# Shaping a minibinder against a SnoaL-like domain-containing protein

The target is a SnoaL-like domain-containing protein.

Target sequence: MTVDTTRALIETYFAAFNAGDTDKMASLVIDDVAHDVNQGERRSGREAFKAFNAHMTRCYREELSQMVIFVAEDGARAAAEFIVSGSYLVTDEGLPEANGQTYRLPAGSFFEIRDGKIARITTYYNLTDWSAQVVG

Starting binder sequence: DIEREFRRARRVLRYFRRVLESDASEGILLIAIAIARYFLRRFERLLEEDSDYGEEIERIIEQLQQALQQLARALAEKQ

Folding the sequences together gives this model.
Amino acid sequence: MTVDTTRALIETYFAAFNAGDTDKMASLVIDDVAHDVNQGERRSGREAFKAFNAHMTRCYREELSQMVIFVAEDGARAAAEFIVSGSYLVTDEGLPEANGQTYRLPAGSFFEIRDGKIARITTYYNLTDWSAQVVG
Amino acid sequence: DIEREFRRARRVLRYFRRVLESDASEGILLIAIAIARYFLRRFERLLEEDSDYGEEIERIIEQLQQALQQLARALAEKQ
């Protein structure tokens, strides 16, 4: 693991996200990847990771921008801050009705790297801010 | 437009009822609470700015406070 290889991995991951290439995203994580979003329960495994991304793509259209990537000296940990811009297009179960509401807010992700792949992705954003924008 | 705000408030109050009538996850309850607090702050500001609709605004504030209490109780039961 080097700082340069980890940075390239994270850059490839964000590029795949912005391209809507969920198969590419799934190829960048390990079999038992840990996925956290805010206070939600951890999702474990590549299949759960793929299901989450498919669900997000069904209900939302998102683009990440203004990425700043930080990589720990041993290349095993990384973080990124960025801006998420999106539209709420199909009603996500349990949430208010979707009618194309747009949102834009800062977010951050923390990464654990193992064997040249992403072993953990933990993403945070201000839930109150996002909720106020998507309520319509 | 105050009438738009009233329509929005009535819509979210119906949404809160649906959440409370379901077995909503902790995540959904936290989102609903955030929305309730957002509308409560918004209507508290409207009450300060618009004397013509004060009584109706106060009724909506009361409904939002009741919904928030119910949502908070439901969340506590999940923890």

Every structure and binding outcome described here is a computer prediction, not a measurement.

## The target's C terminus and L95 loop

The first variant changes R to K at position 8 and I to V at position 31. In the starting binder, R8 on helix 1 hydrogen-bonds to the backbone of target G136, while I31 on helix 2 rests against target L95 and L127. The variant comes out behind in the prediction. V31 keeps both partners, but K8 makes no steady contact, suggesting that lysine's shorter reach costs a useful hydrogen bond.

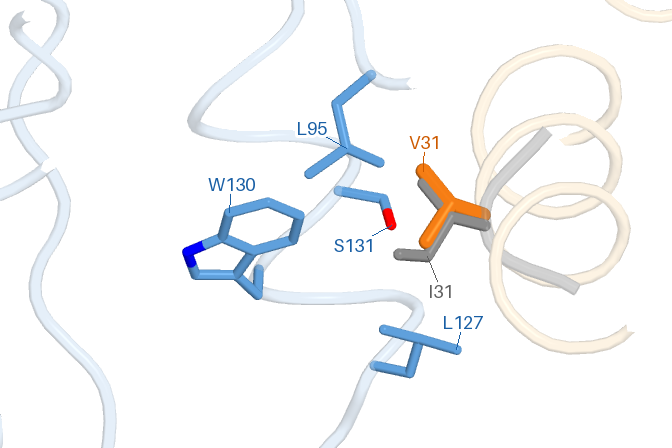
I to V at position 31 beside target L95 and L127, with the old side chain gray, the new one orange and target residues blue. Throughout, dashed lines are the polar contacts of just the one model drawn; a bond that most other predictions lack is treated as absent in the text.

Again from the starting design, the next variant changes I to L at position 28 and I to M at position 31. Both isoleucines touch target L95, with I28 also meeting target G94 and I31 target L127. The modelled interface deteriorates sharply, and the binder cannot be placed reliably. Side chains that branch near the backbone may fit best here, though no contacts are available to confirm this.

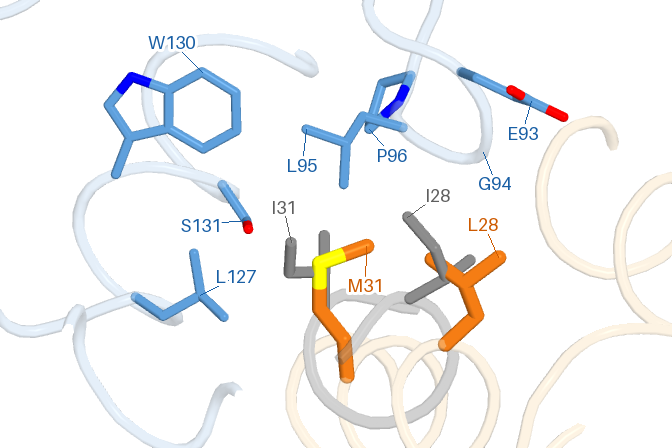
I to L at position 28 and I to M at position 31, near target G94, L95 and L127.

R to P at position 8 is paired with I to V at position 28, altering the residues that bond to target G136 and cover target G94 and L95. This variant falls far behind in the prediction. P8 only grazes the target, V28 loses target L95, and binder A34 leaves target T128, although binder V12 gains target V135. Proline cannot supply arginine's hydrogen bond and may also distort helix 1.

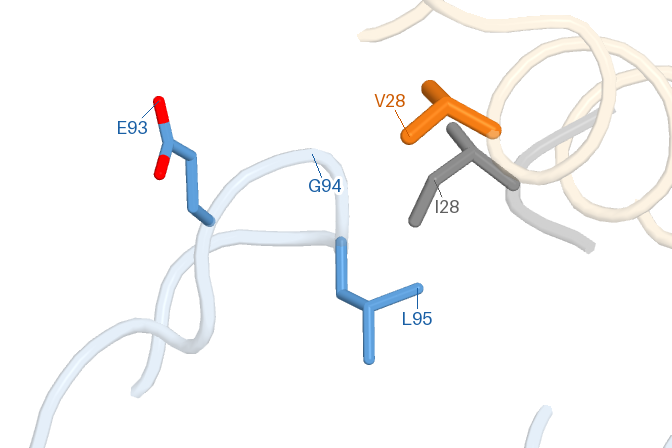
I to V at position 28, beside target E93, G94 and L95.

Next come I to L at position 31 and R to L at position 41. I31 lies against target L95 and L127, whereas R41 has no steady partner. The modelled interface deteriorates greatly. Binder L31 and I28 both lose target L95, binder L30 loses target Q39, and the hydrogen bonds from helix 1 shift to target A132 and V135. Leucine's different branching may unseat the helix, but an effect from position 41 cannot be excluded.

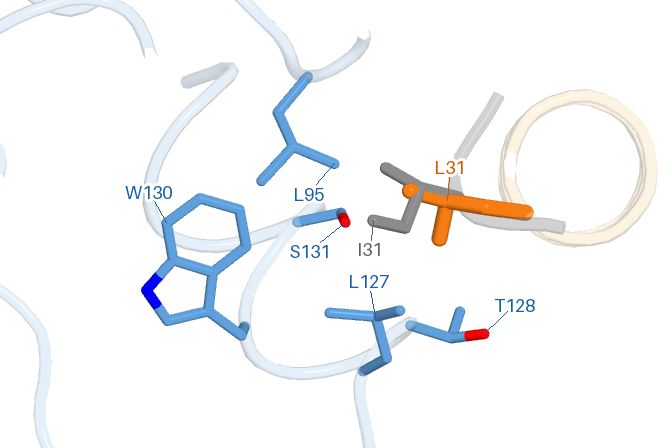
I to L at position 31, among target L95, L127, W130 and S131.

Another variant combines R to A at position 8, the partner of target G136, with I to V at position 28, which covers target G94 and L95. It comes out behind the starting design in the prediction. A8 scarcely reaches the target, V28 retains only target G94, and binder A34 and I35 lose some packing. New contacts from binder R11 to target V135 and binder Y38 to target T128 apparently do not compensate for the shortened side chains.

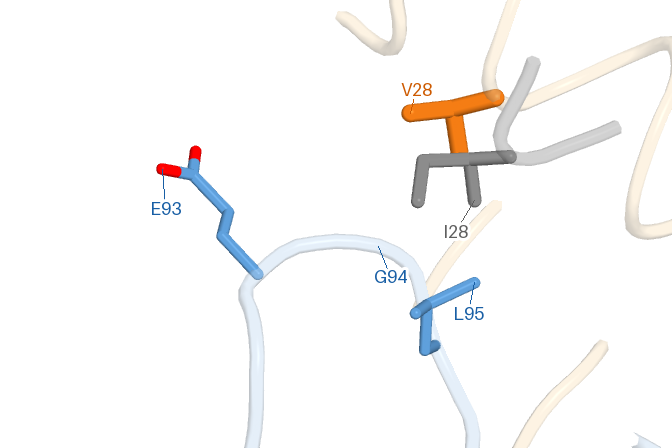
I to V at position 28, with target E93, G94 and L95.

## The target helix around A132

R to W at position 8 and Y to F at position 38 replace the binder's partners for target G136 and A132, respectively. The prediction puts this variant far behind. W8 lies against target V135 and G136, and F38 against target T128 and A132. Added nonpolar contact seems a poor exchange for arginine's hydrogen bond, although the missing tyrosine hydroxyl could also matter.

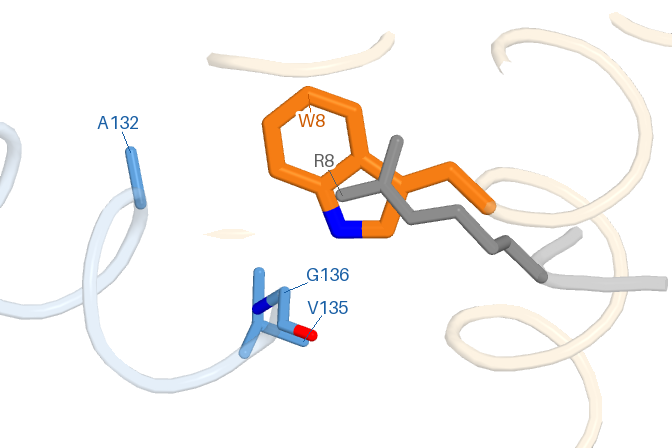
R to W at position 8, near target A132, V135 and G136.

The following variant changes I to L at position 28, next to target G94 and L95, and Y to A at position 38, next to target A132. The modelled interface deteriorates severely, leaving no dependable arrangement of the two proteins. Reshaping one packing residue while stripping the ring from another may remove too much support along helix 2.

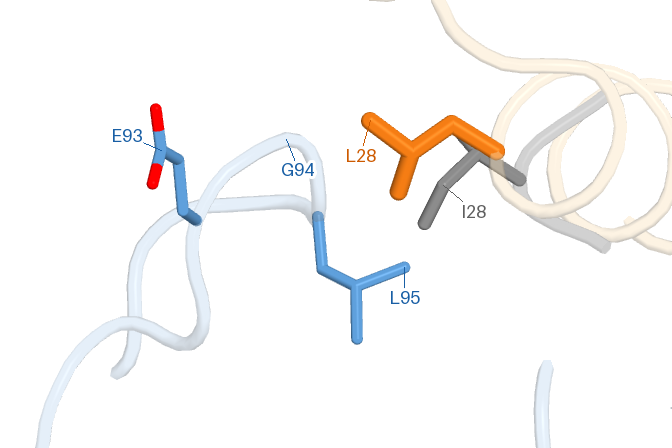
I to L at position 28, beside target E93, G94 and L95.

I to L at position 31 now accompanies Y to V at position 38. The old isoleucine touches target L95 and L127, and the tyrosine target A132. The pair comes out far behind in the prediction. V38 merely brushes target T128, while contacts with target L95, Q39 and P96 are lost along helix 2. Both variants carrying L31 lose packing at target L95 and Q39, which suggests that leucine fits this position poorly.

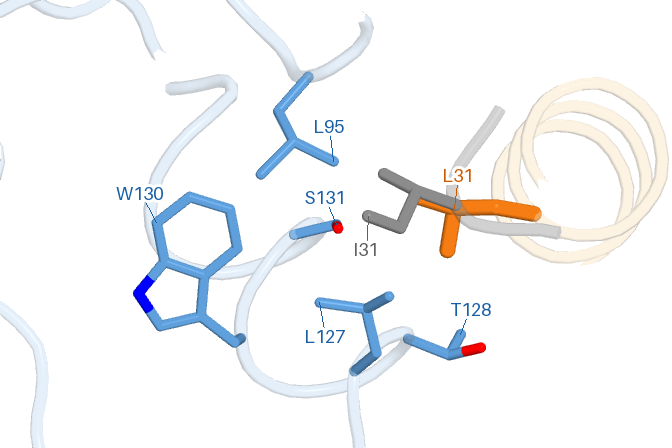
I to L at position 31, with target L95, L127, T128 and S131.

A to T at position 34 and Y to R at position 38 alter successive helical turns that rest on target T128 and A132. The modelled interface deteriorates markedly, and no trustworthy placement emerges. The more polar side chains may suit this packing surface poorly, but their separate effects are unknown.

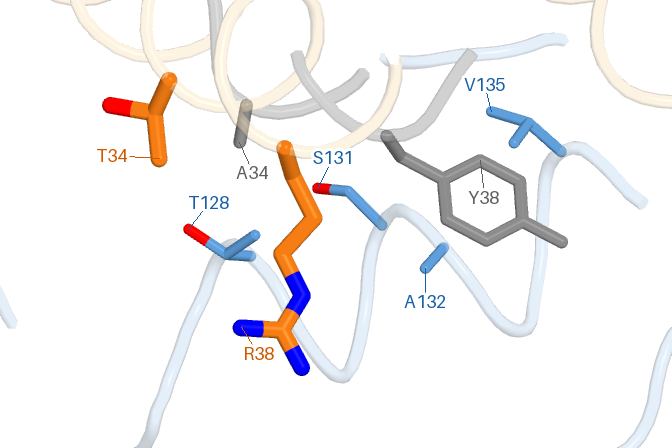
A to T at position 34 and Y to R at position 38, near target T128 and A132.

## The surface around target L127 and Q39

Still working from the starting design, a variant changes I to V at position 31 and R to K at position 42. I31 contacts target L95 and L127, while R42 has no steady target contact. This variant comes out ahead in the prediction and becomes the best design so far, so both replacements carry forward. V31 keeps the same partners and K42 gains none, leaving the improvement unexplained by contacts. Since V31 is tolerated here, K8 is the likelier cause of the first variant's setback.

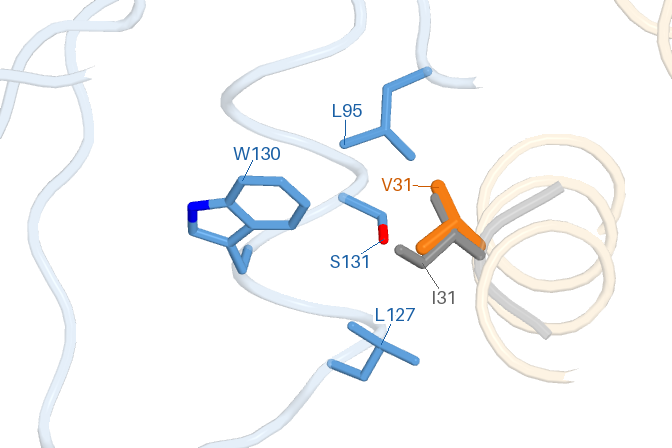
I to V at position 31, among target L95, L127, W130 and S131.

On this new background, V to T at position 31 joins Y to H at position 38. V31 meets target L95 and L127, and Y38 meets target A132. The modelled interface deteriorates. T31 loses target L127, while H38 keeps target A132. Hydrogen bonds to target G136 now come from binder H38 and K42 instead of R8 and R11, which supply them in the best design so far. Threonine resembles valine in shape, so its hydroxyl may be unwelcome between the target's leucines.

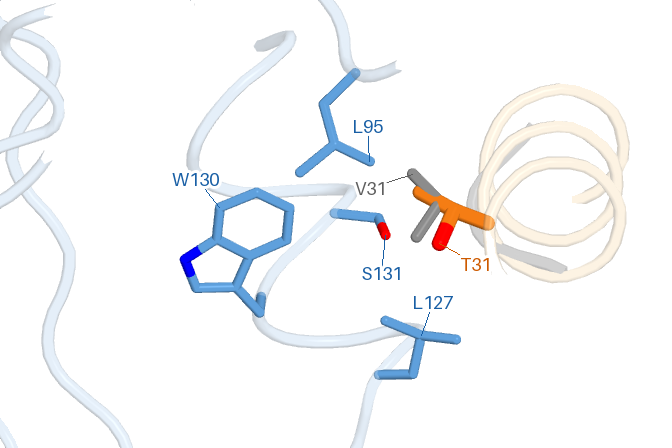
V to T at position 31, beside target L95 and L127.

R to S at position 8 and L to W at position 30 change the residues that bond to target G136 and lean on target Q39. In the prediction, the variant lands far behind the best design so far. W30 still meets target Q39, but S8 hardly reaches target G136. The lost hydrogen bond is a plausible cause, with tryptophan's bulk possibly contributing.

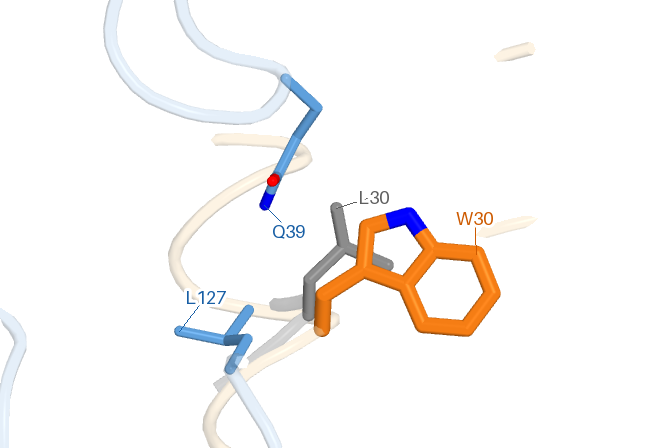
L to W at position 30, near target Q39 and L127.

The next replacements are A to Y at position 24, in the binder's loop, and G to F at position 27, early in helix 2. A24 has no steady partner, and G27 only skims target Q39. The modelled interface improves, making this the best design so far, and both replacements are kept. Y24 lies against target E93 and G94, F27 against target L127, and binder Y15 picks up packing with target G94. The rings probably cover surface that the small residues leave exposed, though neither can be credited alone.

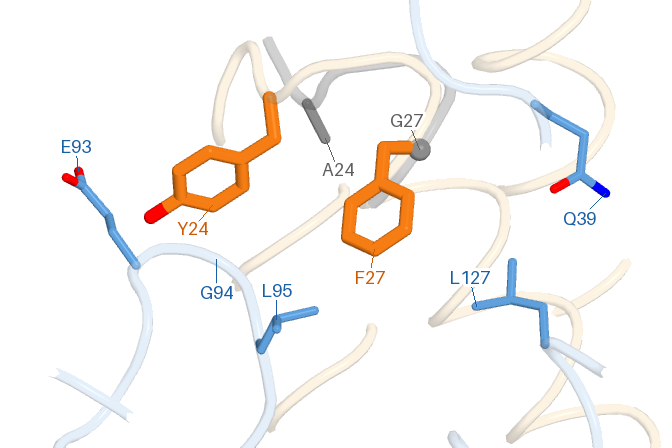
A to Y at position 24 and G to F at position 27, with target Q39, E93, G94 and L127.

## The binder's loop and the face of helix 2

S to T at position 22 is combined with I to V at position 28. S22 makes no lasting target contact, while I28 touches target G94 and L95. The variant draws about level in the prediction and is not adopted. T22 finds no partner, and V28 loses target L95, but binder F27 now reaches that leucine and may make up the difference.

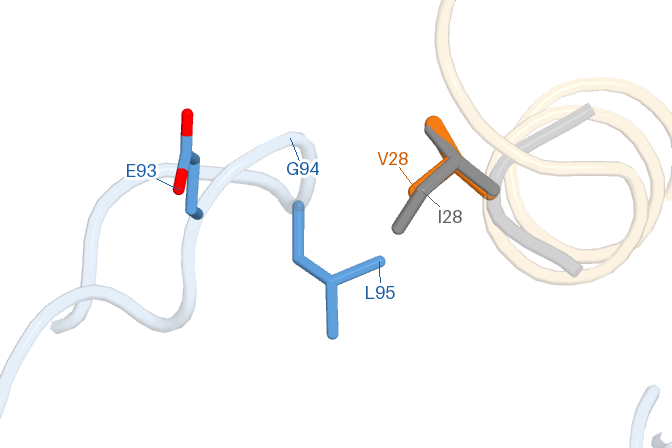
I to V at position 28, near target E93, G94 and L95.

Another variant changes D to S at position 1, which has no steady target partner, and Y to H at position 38, which rests on target A132. The modelled interface is essentially unchanged, and the best design so far stands. S1 remains unengaged and H38 preserves the contact, suggesting that a smaller ring suffices there.

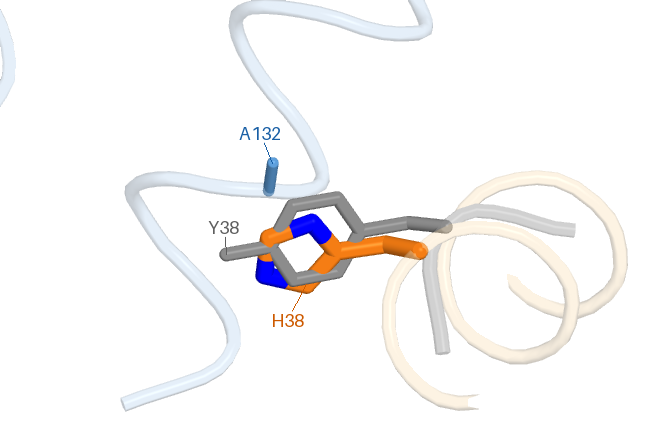
Y to H at position 38, beside target A132.

A to L at position 34 is then paired with Y to H at position 38, where the old residues touch target T128 and A132, respectively. The prediction places this variant neither ahead nor behind, and it is set aside. Both contacts persist, and binder L34 and L30 also reach target L127. Position 34 apparently has room for leucine, but extra contact need not raise predicted affinity.

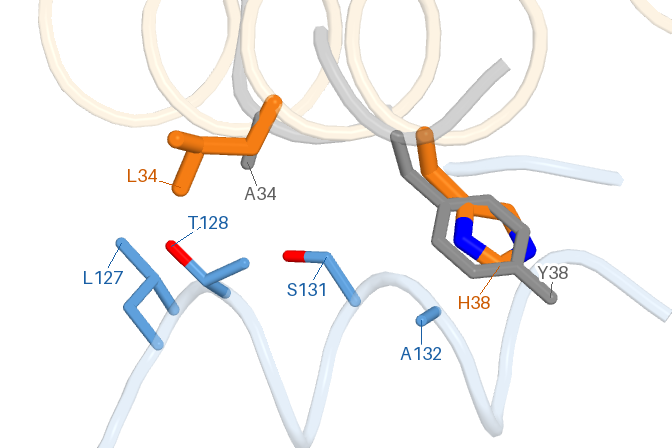
A to L at position 34 and Y to H at position 38, with target L127, T128 and A132.

R to L at position 8 and L to V at position 30 again replace partners of target G136 and Q39. The modelled interface deteriorates substantially. V30 touches target Q39 and L127, but L8 makes only glancing contact with target G136, and binder Y15 loses its packing against target G94. As with the other replacements of R8, the missing hydrogen bond is a likely contributor.

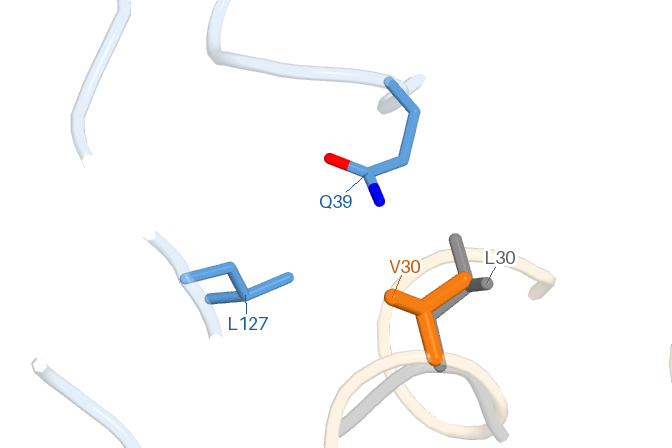
L to V at position 30, beside target Q39 and L127.

Y to T at position 24 comes with V to S at position 31. Y24 covers target E93 and G94, and V31 sits against target L95 and L127. This variant comes out far behind in the prediction, with no reliable binding geometry. Smaller, polar side chains probably give up too much packing at these sites.

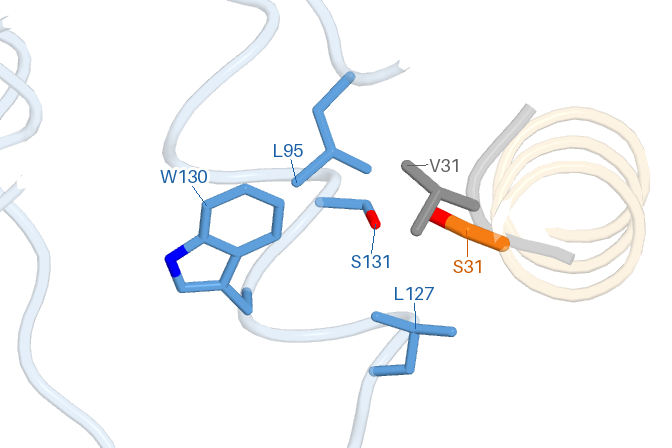
V to S at position 31, among target L95, L127, W130 and S131.

## The whole interface

The best design overall carries A to Y at position 24, G to F at position 27, I to V at position 31 and R to K at position 42. It comes out far ahead of the starting design in the prediction, and its interface is modelled with confidence.

Final binder sequence: DIEREFRRARRVLRYFRRVLESDYSEFILLVAIAIARYFLRKFERLLEEDSDYGEEIERIIEQLQQALQQLARALAEKQ

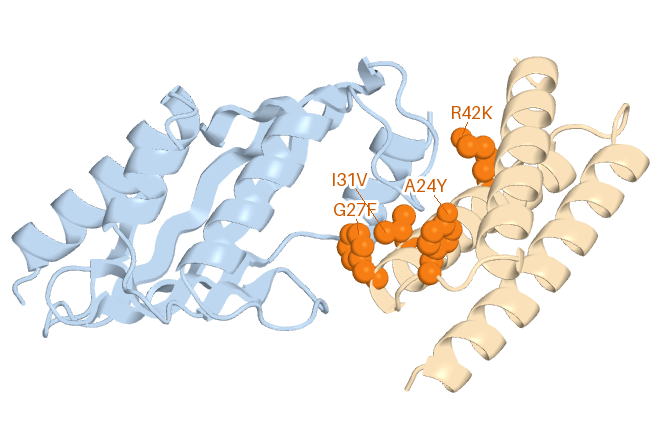
The final complex, with the target pale blue, the binder pale orange and side chains that differ from the start as orange spheres.

The predictions favor a largely nonpolar face on helix 2, supported by hydrogen bonds from helix 1 to the target backbone. Binder R8 and R11 bond to target G136, and binder Y15 bonds to target G94 while lying along its loop. Binder I35 and F39 pack around target V135, although, like R11 and Y15, they are untested by replacement.

Against target L95 and L127, the favored residue at binder position 31 is valine or isoleucine. Around it, the predictions favor aromatic rings at positions 24 and 27, leucine at 30 and isoleucine at 28, where valine is tolerated once those rings are present. Facing target T128 and A132, position 34 accepts alanine or leucine, and position 38 tyrosine or histidine.

Because the replacements come in pairs, individual preferences remain inferences. With that limit, the predictions argue against removing R8, putting leucine at 28 or 31, making position 31 polar, or giving up the ring at 38.